User: Which surface of this DUF933 domain-containing protein, from an unclassified Thermotoga, does my nanobody cover?

Target: MKLEEELKFLPEEEAEVFRREYNLFGDKRKEFFEKVLKLLNLIRFLTATQNEARSWTIKKGSTAYEAAGLIHSDIQKGFIKVEVIPFERYVEFGSLKKAREAGAVETHGKDYIVREGDVIHFLFRA

Starting nanobody: EVQLVESGGGLVQAGGSLRLSCVASGITDGLEYMAWYRQPPGNERDWVATIDDDGTDYADSVKGRFTVSRDNAKNTLYLQMNSLEPEDTATYYCWDNYNGIWGQGTLVTVSS

This is the structural model for those sequences.
């Protein structure tokens, strides 16, 4: 497992927390969480700023509009659009800006169905 | 870490012009999704203008008079305000959508 390849774009403090969880519980805990999410019909998506990334859990089949509301009602109220890229592709580029310059970012409206592993940037009128 | 500092506000007569600047520090990805808002005295904060990769957009009350632009080499967002009216009197704020950060604001007063 190449954990460091998955963590390289995260802020160092958050990456260290994730390393500690991985080392303490190993692959079995990761597999357990994935099975629980499937049983509960849940998926994960991520948001990232320059200094941090966060994961969010939402019901499979949820729209970008619903995902915005999970994060904050102001984002939902002022919703404009989302920029989306799969996590694996995001890691290849190292930032949303670089991914966009390479043409790897999808732009979608509020009805977009969120996928497992999406990295999403919400544009909204604050 | 990321900070936005507005400047260029002041007192100006109706019909005059001002150029506001918003300098970002601590930015590594540039100014991709930026906006200007304003808060008139005693009122709520209102959207003024947005700039992103798709272009610019403006509130109806400022279209044709205000122009938003950016200089990514200087990490600076600009608002050129022409044909100013007393109702443009407000504290003007810049907004970085990517990082979720407001500036401190710069006061613009337009006298009749």

Model: It covers the target's last strand and tail, H121 to A126, the loop around Q50, strand residues K81 and E83, and a helix bearing K97 and R100. Numbering is sequential along each chain, not by an antibody scheme. All structures and outcomes here are computed, not measured. Each variant is compared with the parent, the best design so far.

User: Would I to V at position 27 with Y to H at position 98 help or hurt?

Model: Binder I27 grazes target Q50, while Y98 rests against target T49, Q50 and H121. The pair is predicted to hurt. V27 still grazes Q50, but H98 keeps only T49. Lost packing may be responsible, though neither edit is isolated.

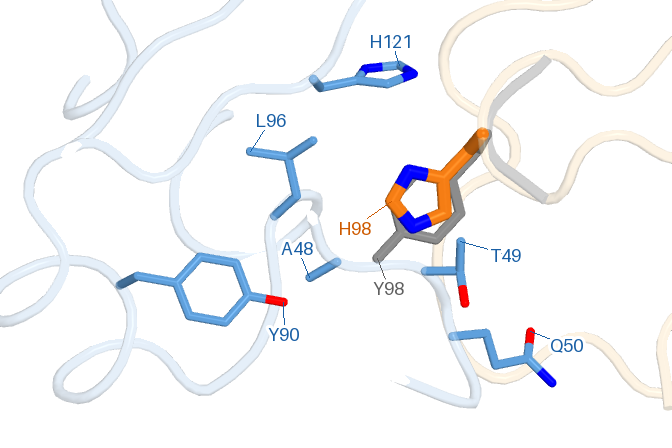
Y to H at position 98, with the old side chain gray, the new one orange, and target residues including T49, Q50 and H121 blue. Throughout, dashed lines are the polar contacts of just the one model drawn; a bond that most other predictions lack is treated as absent in the text.

User: How would you classify D to E at position 54?

Model: Binder D54 forms a salt bridge with target K81. Predicted affinity is about unchanged. E54 keeps that bridge while binder D52 loses its own, suggesting that one is enough.

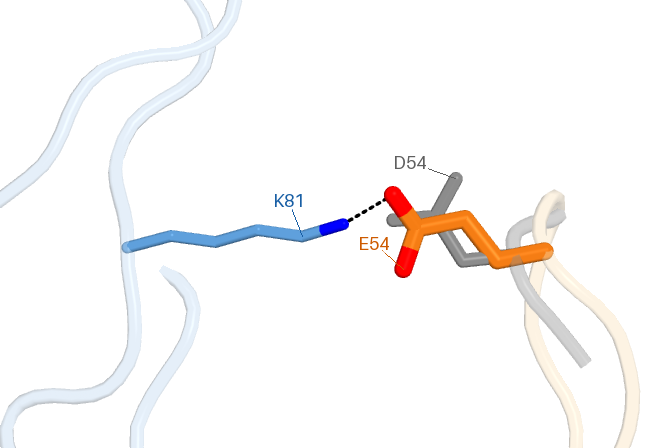
D to E at position 54, beside target K81.

User: Is predicted binding gained or reduced with W to M at position 95 and Y to S at position 98?

Model: Binder W95 lies against target F124 and A126, and Y98 against T49, Q50 and H121. Predicted binding is greatly reduced. No reliable pose emerges, perhaps because two aromatic packing surfaces disappear together.

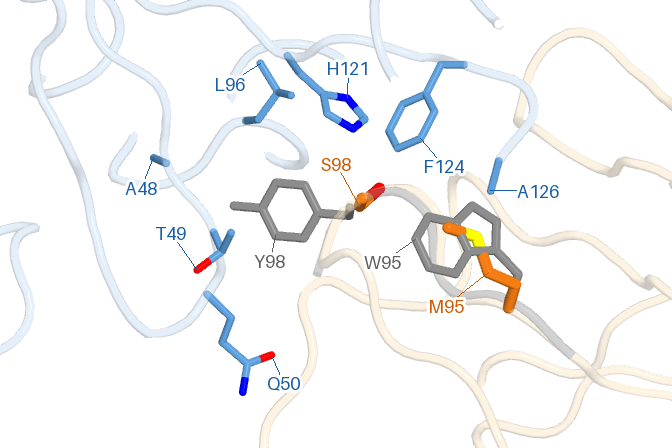
W to M at position 95 and Y to S at position 98, laid onto the parent's pose near target Q50, H121 and F124.

User: Does N to D at position 97 weaken or strengthen the modelled association?

Model: Binder N97 hydrogen-bonds to target H121 and the backbone of F122 and F124. The edit weakens the modelled association sharply, leaving the pose uncertain. Aspartate lacks the amide's hydrogen-bond donor, which this strand probably needs.

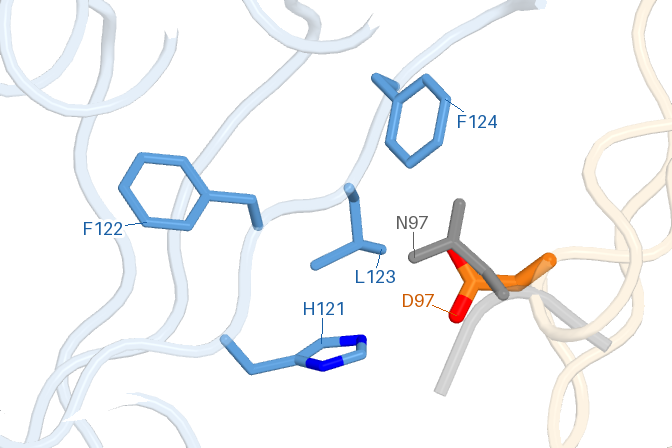
N to D at position 97, beside target H121 to F124.

User: Is the variant with I to A at position 27 expected to bind better?

Model: Binder I27 only brushes target Q50. No, it is predicted to bind far more poorly, with no dependable pose. The contacts don't explain this; a larger side chain may support the CDR1 loop.

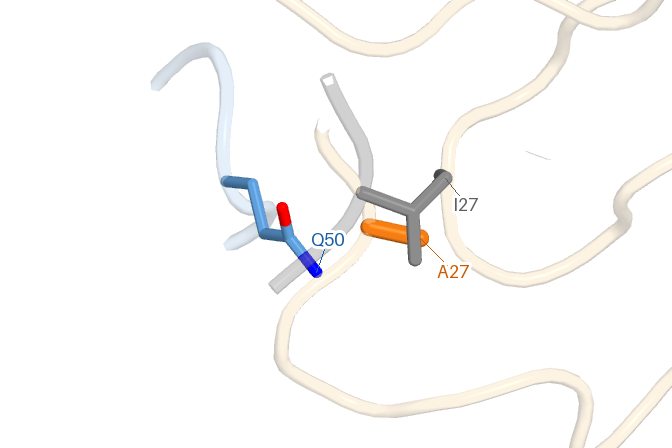
I to A at position 27, near target Q50.

User: Is D to K at position 29 with E to D at position 32 likely to strengthen binding?

Model: Binder D29 touches target K97, and E32 forms a salt bridge with target R100. No, binding is predicted to weaken greatly. The placement is unreliable, but lysine may repel this basic helix, and aspartate may fall short of R100.

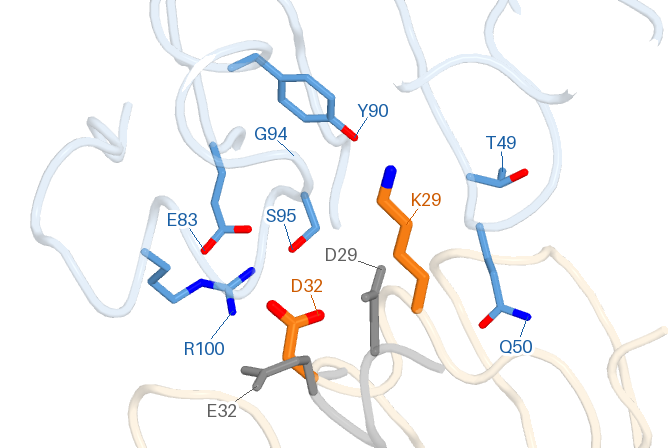
D to K at position 29 and E to D at position 32, laid onto the parent's pose near target S95 and R100.

User: Would N to E at position 97 help or hurt?

Model: Binder N97 bonds to the target's last strand and leans on F124. The edit is predicted to hurt badly. Again no pose is trustworthy, suggesting that a longer acid cannot replace the amide either.

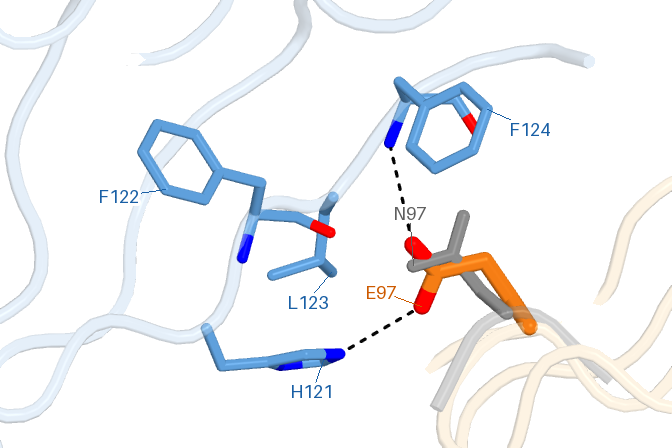
N to E at position 97, beside target H121 to F124.

User: How does D to W at position 54 affect predicted affinity?

Model: Binder D54 pairs with target K81. The edit is computed to be affinity-reducing. W54 lies against K81, and binder D52 also loses its salt bridge. Leaving that lysine without either acid is a plausible cost.

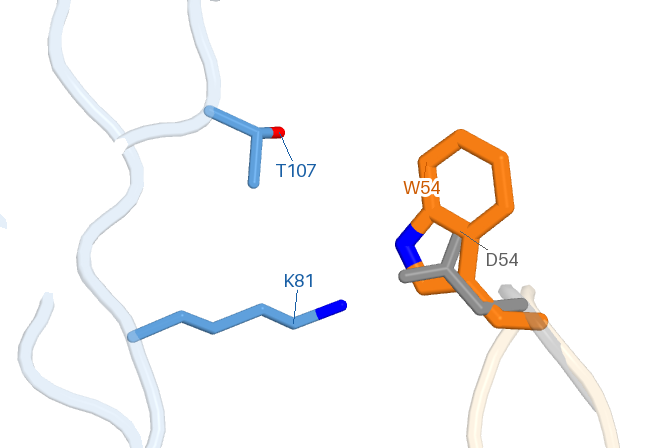
D to W at position 54, near target K81 and T107.

User: Is modelled binding gained or reduced with G to I at position 100?

Model: Binder G100 has no lasting target contact. Modelled binding is gained, and this variant becomes the parent. I100 meets target F124, and binder Y33 now reaches target L96. Covering the phenylalanine with a hydrophobic side chain probably supplies the benefit.

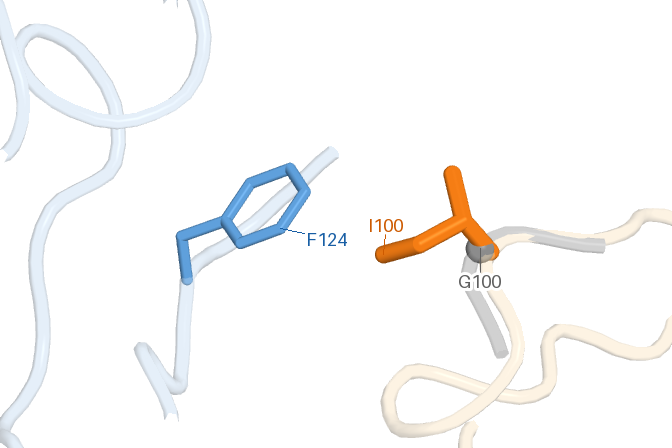
G to I at position 100, beside target F124.

User: Do E to Y at position 32 and D to Y at position 53 weaken or strengthen the predicted association?

Model: In this parent, binder E32 forms salt bridges with target K97 and R100. Binder D53 bridges to K81 and R100 but sits near the target's negative E83. Together the edits strengthen the predicted association, and both are kept. Y32 rests on K97, and Y53 on K97 and R100, although binder Y33 loses R100. Rings may suit these long basic side chains, and removing repulsion from E83 may also contribute.

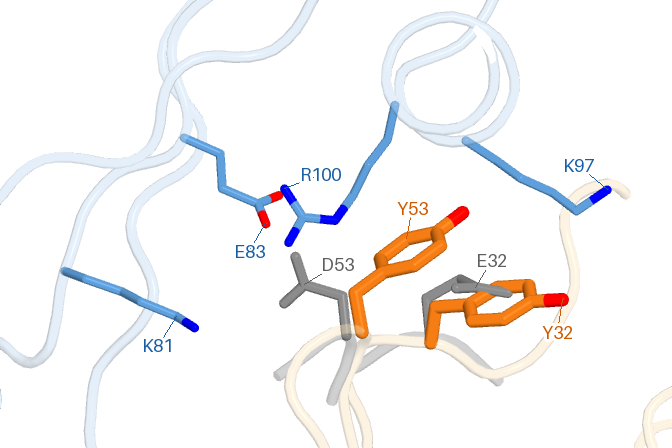
E to Y at position 32 and D to Y at position 53, near target K81, E83, K97 and R100.

User: Does T to Q at position 28 with Y to F at position 98 improve on the parent?

Model: Binder T28 hydrogen-bonds to target Q50 through both backbone and side chain, and Y98 touches target T49, Q50, L96 and H121. No, the two designs are predicted to be on par. Q28 keeps the backbone bond and F98 the same neighbours, so both hydroxyls seem dispensable.

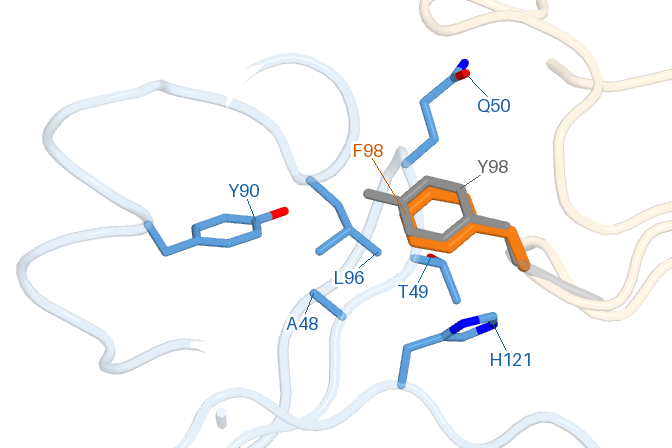
Y to F at position 98, among target T49, Q50, L96 and H121.

User: Is G to N at position 26 with Y to R at position 32 likely to strengthen binding?

Model: Binder G26 makes a backbone hydrogen bond to target Q50, and Y32 touches target K97. No, the prediction is neutral. N26 retains the bond, which needs no side chain. R32 leaves K97 and skims target E14, suggesting that the ring's contact is not essential.

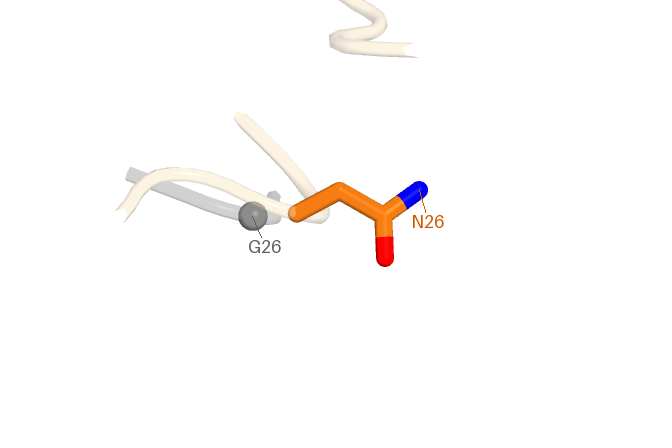
G to N at position 26, with no target residue close enough to draw.

User: Would Y to Q at position 32 with Y to H at position 33 help or hurt?

Model: Binder Y32 touches target K97, while Y33 hydrogen-bonds to target E83 and contacts L96, H121 and L123. Neither, according to the prediction. H33 keeps all those partners but L96, and both new residues hydrogen-bond to target R100, possibly offsetting lost packing.

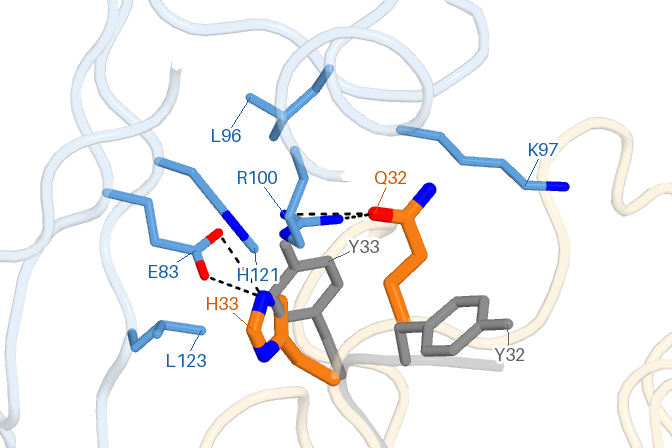
Y to Q at position 32 and Y to H at position 33, near target E83, K97, R100 and L123.

User: How would you classify G to Q at position 26 with D to M at position 54?

Model: Binder G26 bonds to target Q50, and D54 now pairs with target K81 and R100. The variant is neutral for predicted affinity. Q26 preserves the backbone bond, while M54 finds no stable partner. Binder D52 probably suffices for K81.

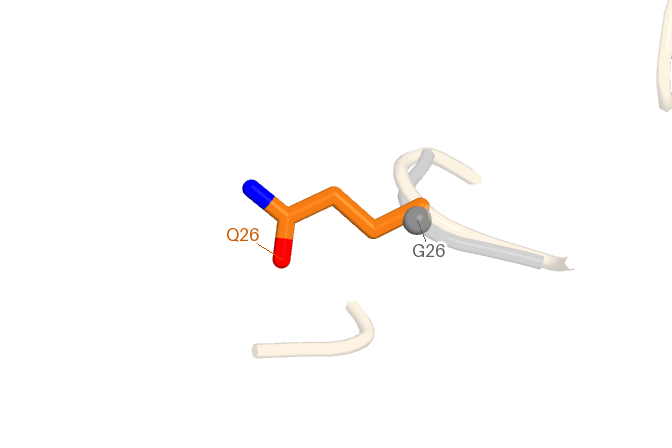
G to Q at position 26, with no target residue near enough to show.

User: Is predicted binding gained or reduced with Y to R at position 33 and D to W at position 52?

Model: Binder Y33 sits among target E83, L96, H121 and L123, and D52 pairs with target K81. Predicted binding is much reduced. R33 gains a salt bridge to E83 but loses L96, and W52 merely lies against K81. The lost acid, added bulk or extra positive charge near target R100 could each be responsible.

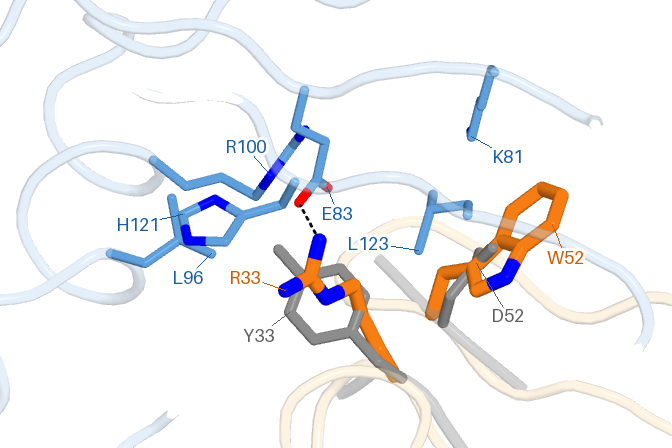
Y to R at position 33 and D to W at position 52, near target K81, E83 and R100.

User: Does Y to D at position 98 weaken or strengthen the modelled association?

Model: Binder Y98 nestles among target T49, Q50, L96 and H121. The modelled association weakens greatly. D98 gains a salt bridge to target R100 and a hydrogen bond to H121, but the packing goes, as does binder N99's bond to Q50. Polar contacts apparently cannot replace the ring.

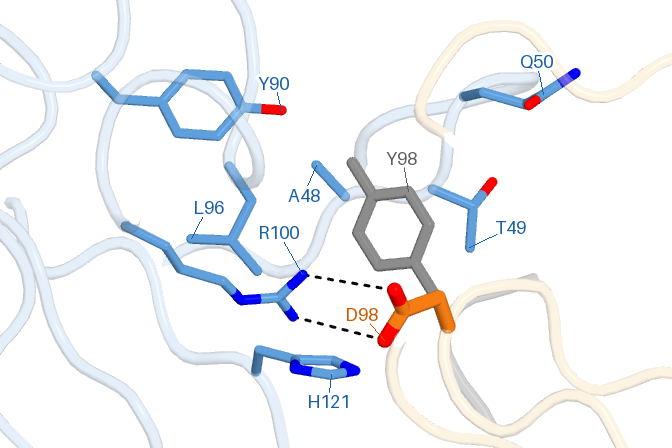
Y to D at position 98, among target T49, Q50, R100 and H121.

User: Is the variant with I to Y at position 27 and T to N at position 28 expected to bind better?

Model: Binder I27 grazes target Q50, and T28 hydrogen-bonds to it. Yes, it is predicted to be the better binder and becomes the parent. Y27 still only grazes Q50, and N28 keeps the backbone bond but loses the side-chain one. These contacts don't explain the gain; a better-supported loop is one possibility.

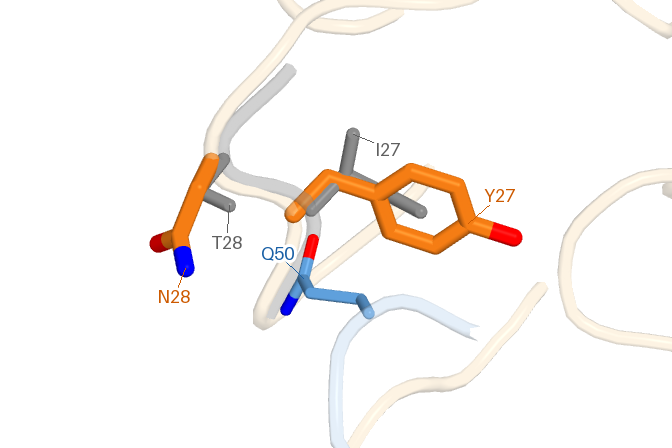
I to Y at position 27 and T to N at position 28, near target Q50.

User: Is N to T at position 28 with I to A at position 100 likely to strengthen binding?

Model: Binder N28 holds target Q50, and I100 covers target F124. No, predicted binding is far weaker. T28 regains its side-chain bond, while A100 loses touch with F124. Uncovering F124 is the likelier cause, given the earlier gain from isoleucine alone, though both edits may contribute.

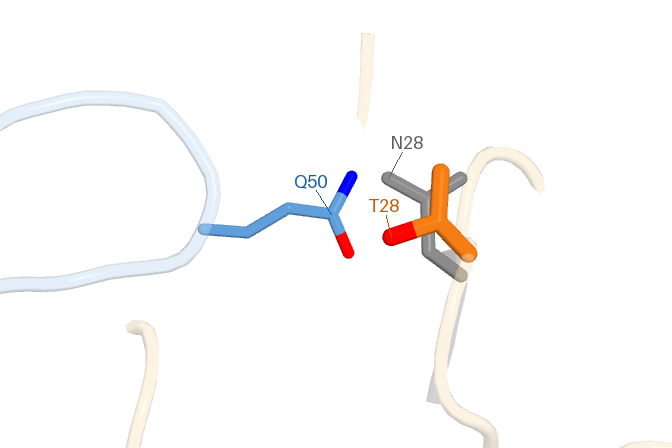
N to T at position 28, beside target Q50.

User: Which design comes out best?

Model: This one: EVQLVESGGGLVQAGGSLRLSCVASGYNDGLYYMAWYRQPPGNERDWVATIDYDGTDYADSVKGRFTVSRDNAKNTLYLQMNSLEPEDTATYYCWDNYNIIWGQGTLVTVSS

It carries I to Y at position 27, T to N at position 28, E to Y at position 32, D to Y at position 53 and G to I at position 100. It is predicted to bind far better than the start, with a confidently modelled interface.

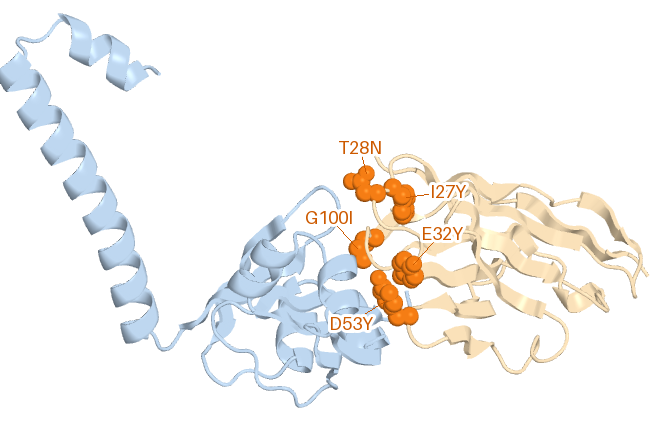
The whole final complex, with the target pale blue, the binder pale orange and side chains that differ from the start as orange spheres.

User: What does this target want from a binder?

Model: The predictions favor a CDR3 that grips the target's last strand: an amide at binder position 97, tyrosine or phenylalanine at 98, and hydrophobic bulk against target F124 at 100 and probably 95. Framework residues Y37, W47 and W102 cover the target's tail, though no variant tests them.

Elsewhere in the binder, they favor a large residue at 27, backbone bonds from 26 and 28 to target Q50, a hydrogen-bonding ring at 33, and an acid at 52 or 54 for target K81. Tyrosines at 32 and 53 help as a pair, though 32 tolerates alternatives.

They disfavor acids at 97 or 98, small residues at 27 or 100, and tryptophan at 54. Lysine at 29, arginine at 33 and tryptophan at 52 are also suspect, but each appears only alongside another edit.